# Designing a minibinder against an Escherichia coli RHS repeat protein

The target is an RHS repeat protein from Escherichia coli, possibly a single domain of it. The binding site spreads across its beta strands and their connecting loops.

Target sequence: MLARHSPAGRVEKFEYNAAHGQLSRYTAADGAEWQYCYDERGLPVSLVSPQGEETRLAYTPQGLLSGIFRQDERRLGIEYDHHNRPETLTDVMGREHHTEYSGHDLPVKMRGPSGQSVRLQWQQHHKLSGIERAGTGAEGFRYDRHGNLLAWTDGNGVV

Starting binder, 93 residues: MYTEKQKEILKRLENLKNKVDSISDDISEEERKQRIRMAFIEELISILDSEDEDDDEINDMMDEVLIAINLAQAEMGDPDALERLKEVLKALQ

The predicted pose of the binder on its target:
């Protein structure tokens, strides 16, 4: 693409790779530069900040984001079920967070690494209608006809 | 009801939605997909960079990351994704 005009050399610059016309370097008006690399599928696999920090991205064979890495350390891992929905997330501490889905691709249960769980309930038009956390009881939500939250019950019985 | 970290993440997700909504209709579908993917990845990296080492904050962050991933996948292939983002944001407020 093109550089945009600016005063006194503060010009945004956009450079693109020849293979696919994808943005490979962006220079902000203040001179900060971001750099981007892509794999043969056109998926971004490397982003370099103005400070020189590289973030590396990994993907499944289906092209779904599966990992984010800094300095070869995993910041986020994502594993998918056979319907390509995120099933297991791995945090920066290496701990696993698990998610189960309804037949409408909505998350209905999340379980953390210590075994704590949250159940989500959904109603009409995919509205979140309840959250149930272990040890604190169920939270309920009600909505008006415009989708605005009217009321909820927290896990301590307060409305 | 939300921690300060949760509020920050929700604001970032709302800003991401606004960036996606502002993408011009005059570009190809392939270029639109690339812009959406890049915008999502950059915002996800920003969310992950805002975490600290507190286990409770990491757990809260992972819930929001899961929501963001589902919304990004929906934006790339599901015309109802905007409605799901609105419902999530309303329910979490």
């Amino acid at each position: 693409m093109l550089a945009r005009h600016s005063p006194a050399g503060r010009v945004e610059k956009f450079e693109y790779n020849a293979a696919h016309g994808q943005l490979s370097r962006y220079t902000a008006a203040d001179g900060a530069e971001w750099q981007y690399c892509y794999d043969e599928r056109g998926l971004p696999v490397s982003l370099v900040s103005p400070q020189g920090e590289e973030t590396r991205l990994a993907y499944t064979p289906q092209g779904l984001l599966s990992g984010i890495f800094r300095q070869d350390e995993r910041r986020l891992g994502i594993e998918y079920d056979h319907h390509n929905r995120p099933e297991t997330l791995t945090d920066v501490m290496g701990r696993e967070h698990h998610t189960e889905y309804s037949g409408h691709d909505l998350p209905v249960k999340m379980r953390g690494p210590s075994g704590q769980s949250v159940r989500l309930q959904w109603q009409q038009h995919h509205k979140l209608s309840g959250i149930e956390r272990a040890g604190t009881g169920a939270e309920g939500f009600r909505y008006d006809r415009h989708g605005n939250l009217l009321a909820w019950t927290d896990g301590n019985g307060v409305v | 009801m939300y921690t300060e970290k949760q509020k920050e993440i929700l604001k970032r997700l709302e800003n991401l939605k606004n960036k996606v909504d502002s993408i011009s209709d005059d570009i190809s579908e392939e270029e639109r997909k690339q812009r959406i993917r890049m915008a999502f990845i950059e915002e996800l990296i920003s969310i992950l960079d805002s975490e600290d080492e507190d286990d409770d904050e990491i757990n809260d962050m992972m819930d929001e990351v899961l929501i963001a991933i589902n919304l990004a996948q929906a934006e790339m292939g599901d015309p109802d994704a905007l409605e799901r983002l609105k419902e999530v944001l309303k329910a979490l407020q």

All structures and binding effects here are predicted by computer, not measured. The binder meets the site with helices 2, 3 and 4. Each variant is made from, and compared with, the best so far, called the working design. Residues belong to the binder unless assigned to the target.

## Arg37Gln/Leu48Ala

On helix 2, Arg37 rests against target Leu43 and Pro44, and Leu48 against target Ile68 and Leu76. The prediction is that binding goes down. Gln37 only grazes target Leu43, while Ala48 keeps a backbone hydrogen bond to target Arg75 but loses both hydrophobic partners. The shorter side chains probably leave nonpolar surface uncovered.

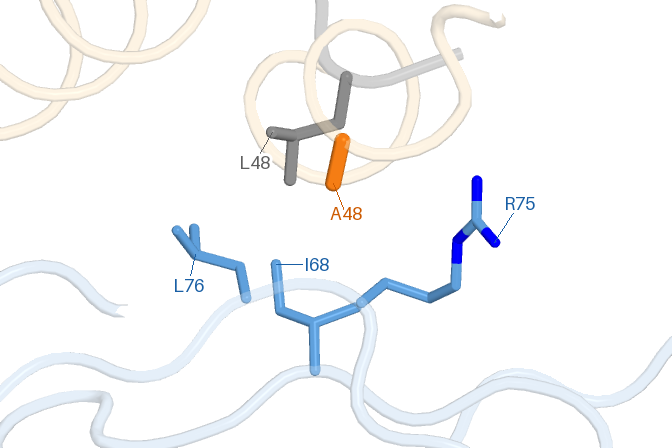
Leu48Ala beside target Ile68, Arg75 and Leu76, with the old side chain gray, the new one orange and target residues blue. Here and below, any dashes link polar atoms that lie close in one sampled model; the description keeps to bonds found in a majority of the models.

## Leu48Tyr/Gln73Met

This variant replaces Leu48 along with Gln73, which hydrogen-bonds from helix 3 to the backbone of target Asn84. It is predicted to bind more weakly than the working design. The binder shifts, placing Tyr48 against target Leu76, Leu89 and Asp91, and Met73 against target Pro86. Both positions lose their hydrogen bonds, which the new packing apparently cannot replace.

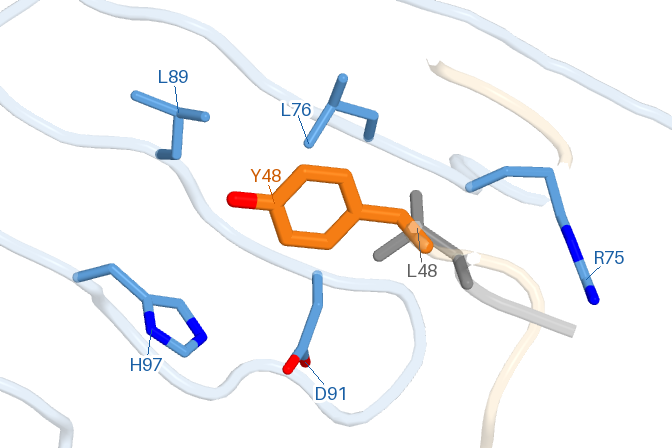
Leu48Tyr near target Arg75, Leu76, Leu89, Asp91 and His97, with the old binder laid onto the new pose.

## Asn59Asp/Asn70Arg

Both asparagines sit on helix 3, Asn59 brushing target Arg95, His97 and Pro113, and Asn70 brushing target Pro86 and Tyr101. The changed sequence is modelled to bind more tightly and becomes the working design. Asp59 forms a salt bridge with target Arg95, despite lying near the like-charged target Asp91. Arg70 lies against target Arg85, Pro86 and Tyr101 and hydrogen-bonds to the backbone of target Asp105. Either change could explain the gain.

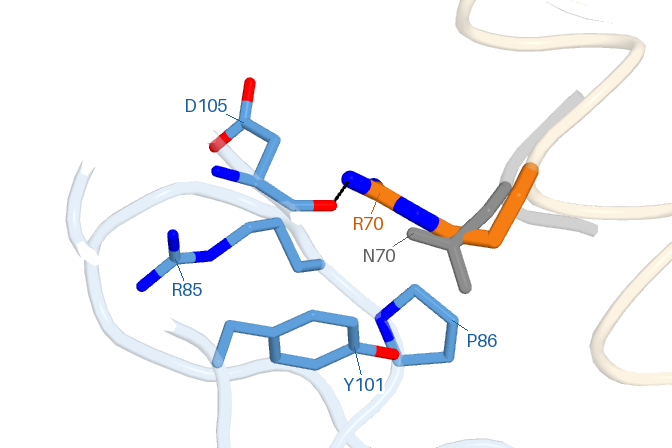
Asn70Arg with target Arg85, Pro86, Tyr101 and Asp105.

## Asp59Leu/Ala91Leu

Asp59 pairs with target Arg95, and Ala91 on helix 4 touches target Leu120. What these changes produce is weaker predicted binding. Leu59 meets target Pro113, and Leu91 adds target Leu128. Losing the Asp59 salt bridge may be the cost, although Asp55 now pairs with the same arginine.

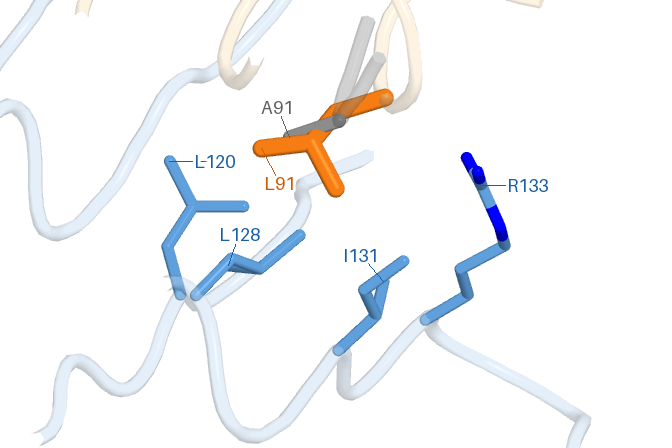
Ala91Leu among target Leu120, Leu128, Ile131 and Arg133.

## Leu48Phe/Arg84Ile

Leu48 covers target Ile68 and Leu76, while Arg84 on helix 4 leans on target His126. Here computed binding falls sharply. No reliable placement of the binder emerges, so there are no contacts to interpret. A rigid ring may fit poorly at position 48, but the arginine's removal could also matter.

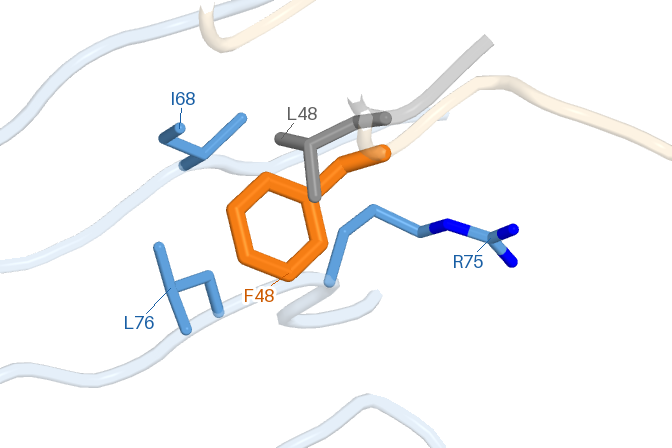
Leu48Phe near target Ile68, Arg75 and Leu76.

## Leu48Trp/Met62Val

Leu48 shares target Leu76 with Met62 of helix 3, which also reaches target Asp91 and His97. This binder is predicted to bind far more weakly than the working design. Its position on the target is uncertain. Tryptophan may crowd the shared patch, and valine may be too short to reach it.

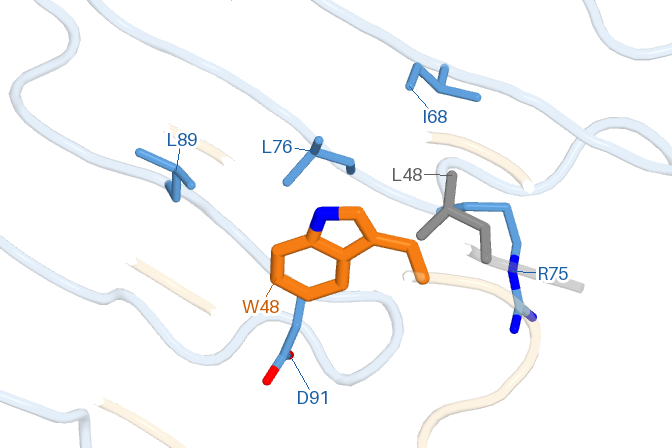
Leu48Trp near target Ile68, Arg75, Leu76, Leu89 and Asp91.

## Asp55Glu/Leu85Met

Asp55 on helix 3 makes only glancing contact with target Arg95, and Leu85 on helix 4 has no lasting target partner. The new sequence is expected to hold the target more tightly, so both changes are carried forward. Glu55 settles against target Met93 and Arg95, while Met85 still makes no consistent contact. Glutamate's extra methylene plausibly adds reach while keeping a negative charge near the arginine.

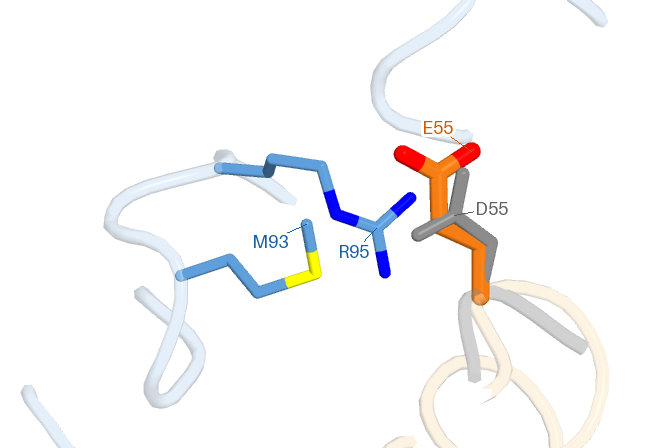
Asp55Glu beside target Met93 and Arg95.

## Leu44Gln/Leu48Tyr

These leucines lie one turn apart on helix 2, and both touch target Ile68. The result is much weaker computed binding. The model finds no convincing arrangement of the complex. A polar amide and a bulky ring together probably spoil the hydrophobic fit.

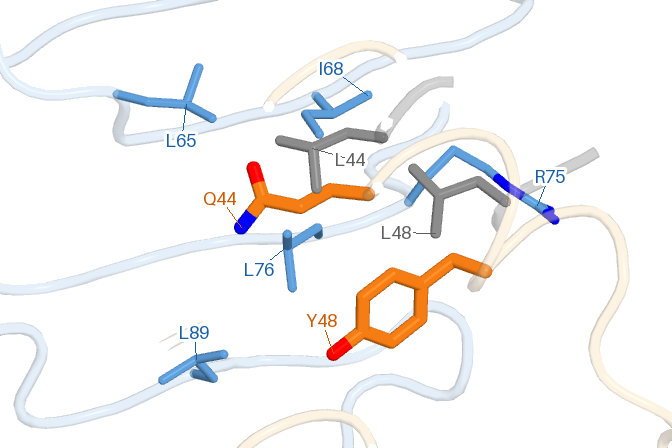
Leu44Gln/Leu48Tyr near target Leu65, Ile68, Arg75, Leu76 and Leu89.

## Glu55Met/Leu66Arg

Glu55 lies against target Met93 and Arg95, and Leu66, further along helix 3, against target Pro86. Predicted binding declines. Met55 retains only the arginine contact, and Arg66 trades the proline for a hydrogen bond to target Thr99. Removing a complementary charge and putting a charged group on a largely nonpolar patch could each contribute.

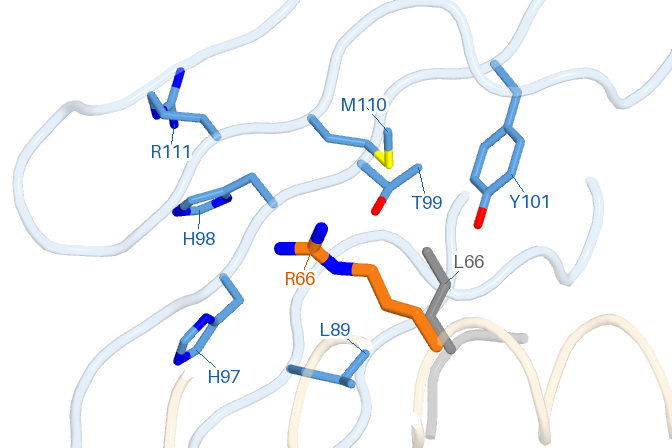
Leu66Arg near target Leu89, His97, Thr99, Tyr101 and Met110.

## Val65Ala/Glu87Gln

Val65 on helix 3 touches target Leu76, and Glu87 on helix 4 touches target Trp122. This variant is modelled to bind more strongly and becomes the working design. Ala65 merely skims target Leu89. Gln87 keeps the tryptophan and adds both packing and a backbone hydrogen bond with target Leu128. Elsewhere, Ser50 gains a backbone hydrogen bond to target Arg75. Glutamine's amide can donate a hydrogen bond where glutamate cannot, a plausible advantage, though the smaller alanine may also help.

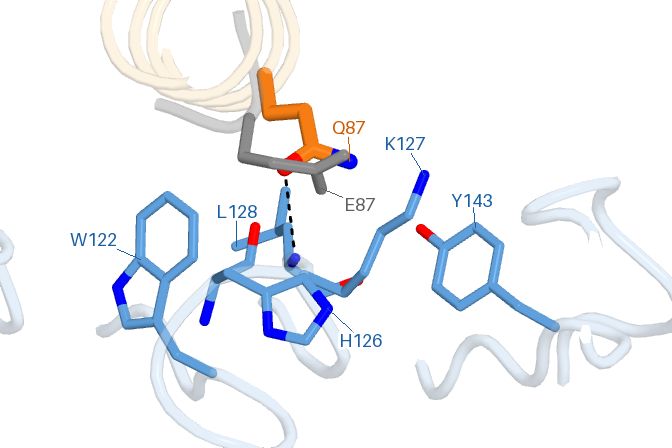
Glu87Gln with target Trp122, His126, Lys127, Leu128 and Tyr143.

## Gln73Val/Leu82Trp

Gln73 bonds to the backbone of target Asn84, whereas Leu82 on helix 4 makes no regular target contact. The sequence with both changes binds much more loosely in the prediction. Val73 touches target Pro86 but cannot supply the hydrogen bond, and Ser50 loses its bond too. Trp82 finds no stable partner, so position 73 is the likelier cause.

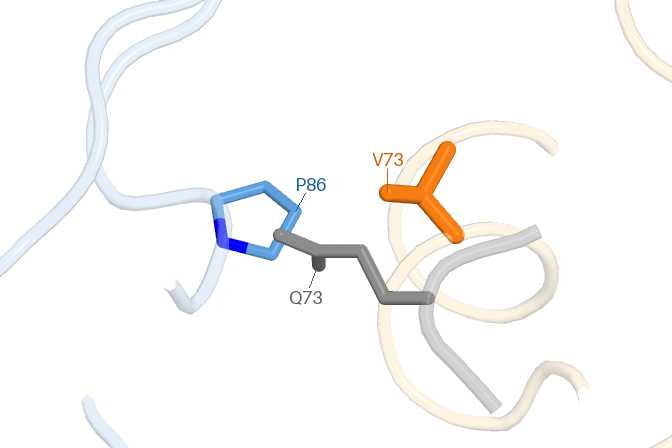
Gln73Val beside target Pro86, with the old binder laid onto the new pose.

## Met76Thr/Ala81Asp

Neither Met76, in a loop, nor Ala81, on helix 4, consistently touches the target. Changing them gives weaker predicted binding. Their replacements make no steady contact either, so direct interactions do not explain this. The effect may be indirect, since Ser50 loses its hydrogen bond and Ala91 leaves target Leu120.

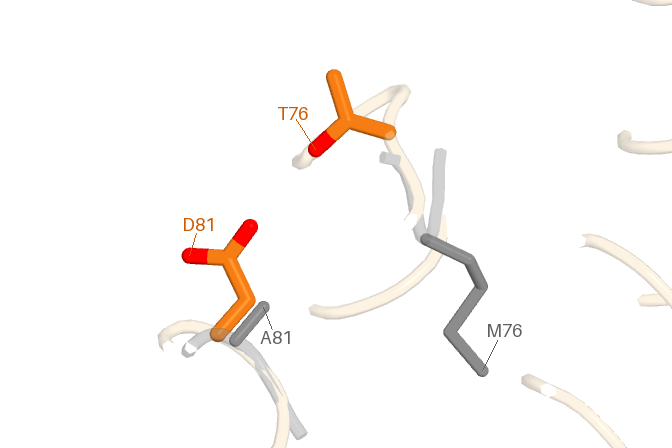
Met76Thr/Ala81Asp, with no target residue close enough to be drawn.

## Gln73Val/Glu75Ser

Gln73, the partner of target Asn84, is now changed alongside Glu75, a loop residue without lasting target contact. Computed binding drops steeply. The binder moves, Val73 meets target Ile78 and Pro86, and Ser75 stays unengaged. Two large losses with different companion changes suggest that the glutamine's hydrogen bond helps anchor helix 3.

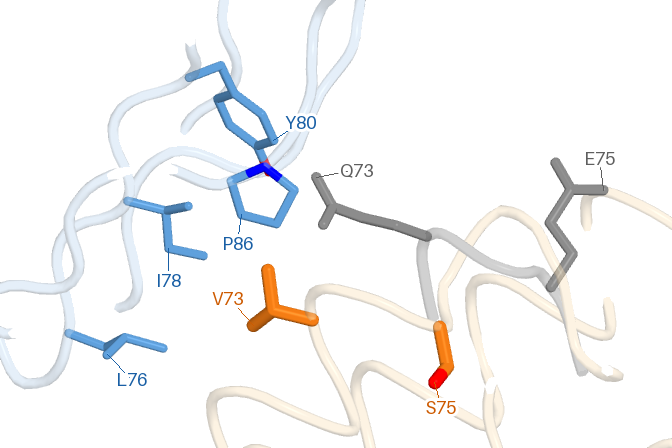
Gln73Val/Glu75Ser near target Leu76, Ile78, Tyr80 and Pro86, with the old binder laid onto the new pose.

## Glu55Ser/Ala65Glu

Glu55 contacts target Met93 and Arg95, while Ala65 just reaches target Leu89. This binder is expected to bind far more weakly than the working design. Ser55 loses both partners, and Glu65 presses against target Leu89 and His97. The binder shifts, and both backbone hydrogen bonds to target Arg75 disappear. Serine is probably too short, and glutamate may be too large and charged for position 65.

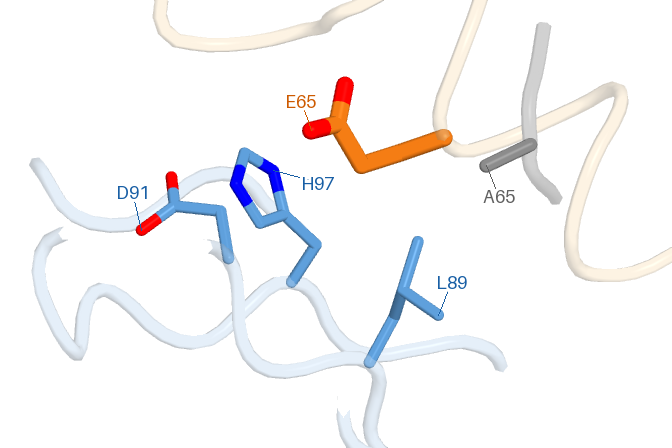
Ala65Glu near target Leu89, Asp91 and His97, with the old binder laid onto the new pose.

## Arg37Trp/Ile41Phe

On helix 2, Arg37 covers target Leu43 and Pro44, and Ile41 covers target Pro44 and Leu57. The modelled binding is looser. Phe41 adds target Tyr59 and Leu65, but Trp37 has no persistent contact. The extra packing may not compensate for losing the long, flexible arginine.

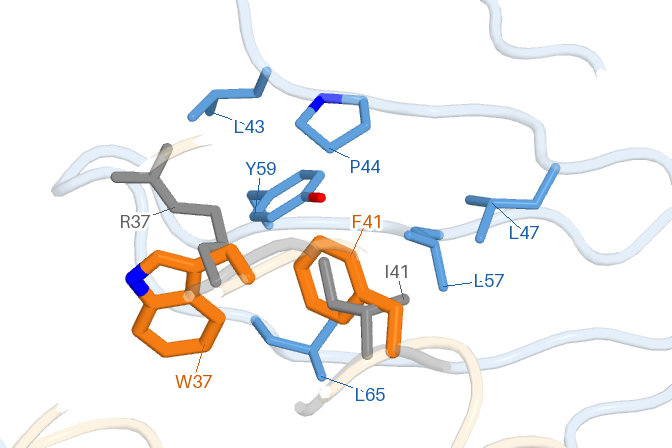
Arg37Trp/Ile41Phe near target Leu43, Pro44, Leu47, Leu57, Tyr59 and Leu65.

## The final design

The best design carries Asp55Glu/Asn59Asp/Val65Ala/Asn70Arg/Leu85Met/Glu87Gln. It is predicted to bind far better than the starting binder, with a confidently modelled interface.

Final sequence: MYTEKQKEILKRLENLKNKVDSISDDISEEERKQRIRMAFIEELISILDSEDEDEDEIDDMMDEALIAIRLAQAEMGDPDALERMKQVLKALQ

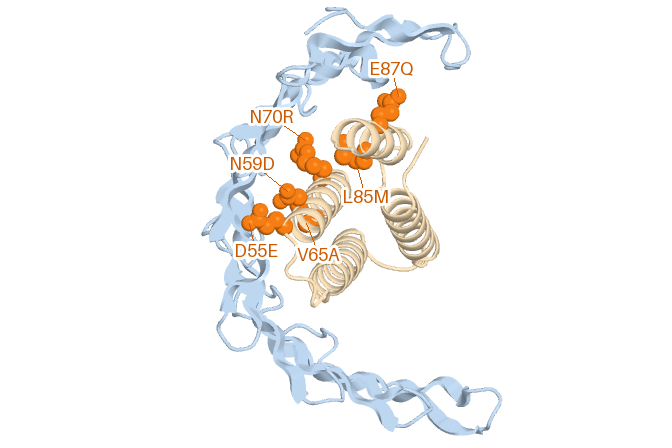
The final complex, with the target pale blue, the binder pale orange and side chains that differ from the start as orange spheres.

## What this target wants

Because changes came in pairs, single-position preferences are inferences. The predictions favor a nonpolar, nonaromatic core: Ile41, Leu44, Leu48, Met62 and Leu66 over target Leu57, Ile68, Leu76, Pro86 and Leu89, with a small residue at position 65.

Around that core, they favor acidic Glu55 and Asp59 near target Arg95, and the long Arg37 along target Leu43 and Pro44. They also favor side chains that hydrogen-bond to the target backbone: Arg70, Gln73 and Gln87, reaching target Asp105, Asn84 and Leu128 respectively.

The predictions argue against alanine or aromatic rings at position 48, nonpolar replacements for Gln73, and new charges at positions 65 and 66. Even changes away from the interface can lower predicted binding.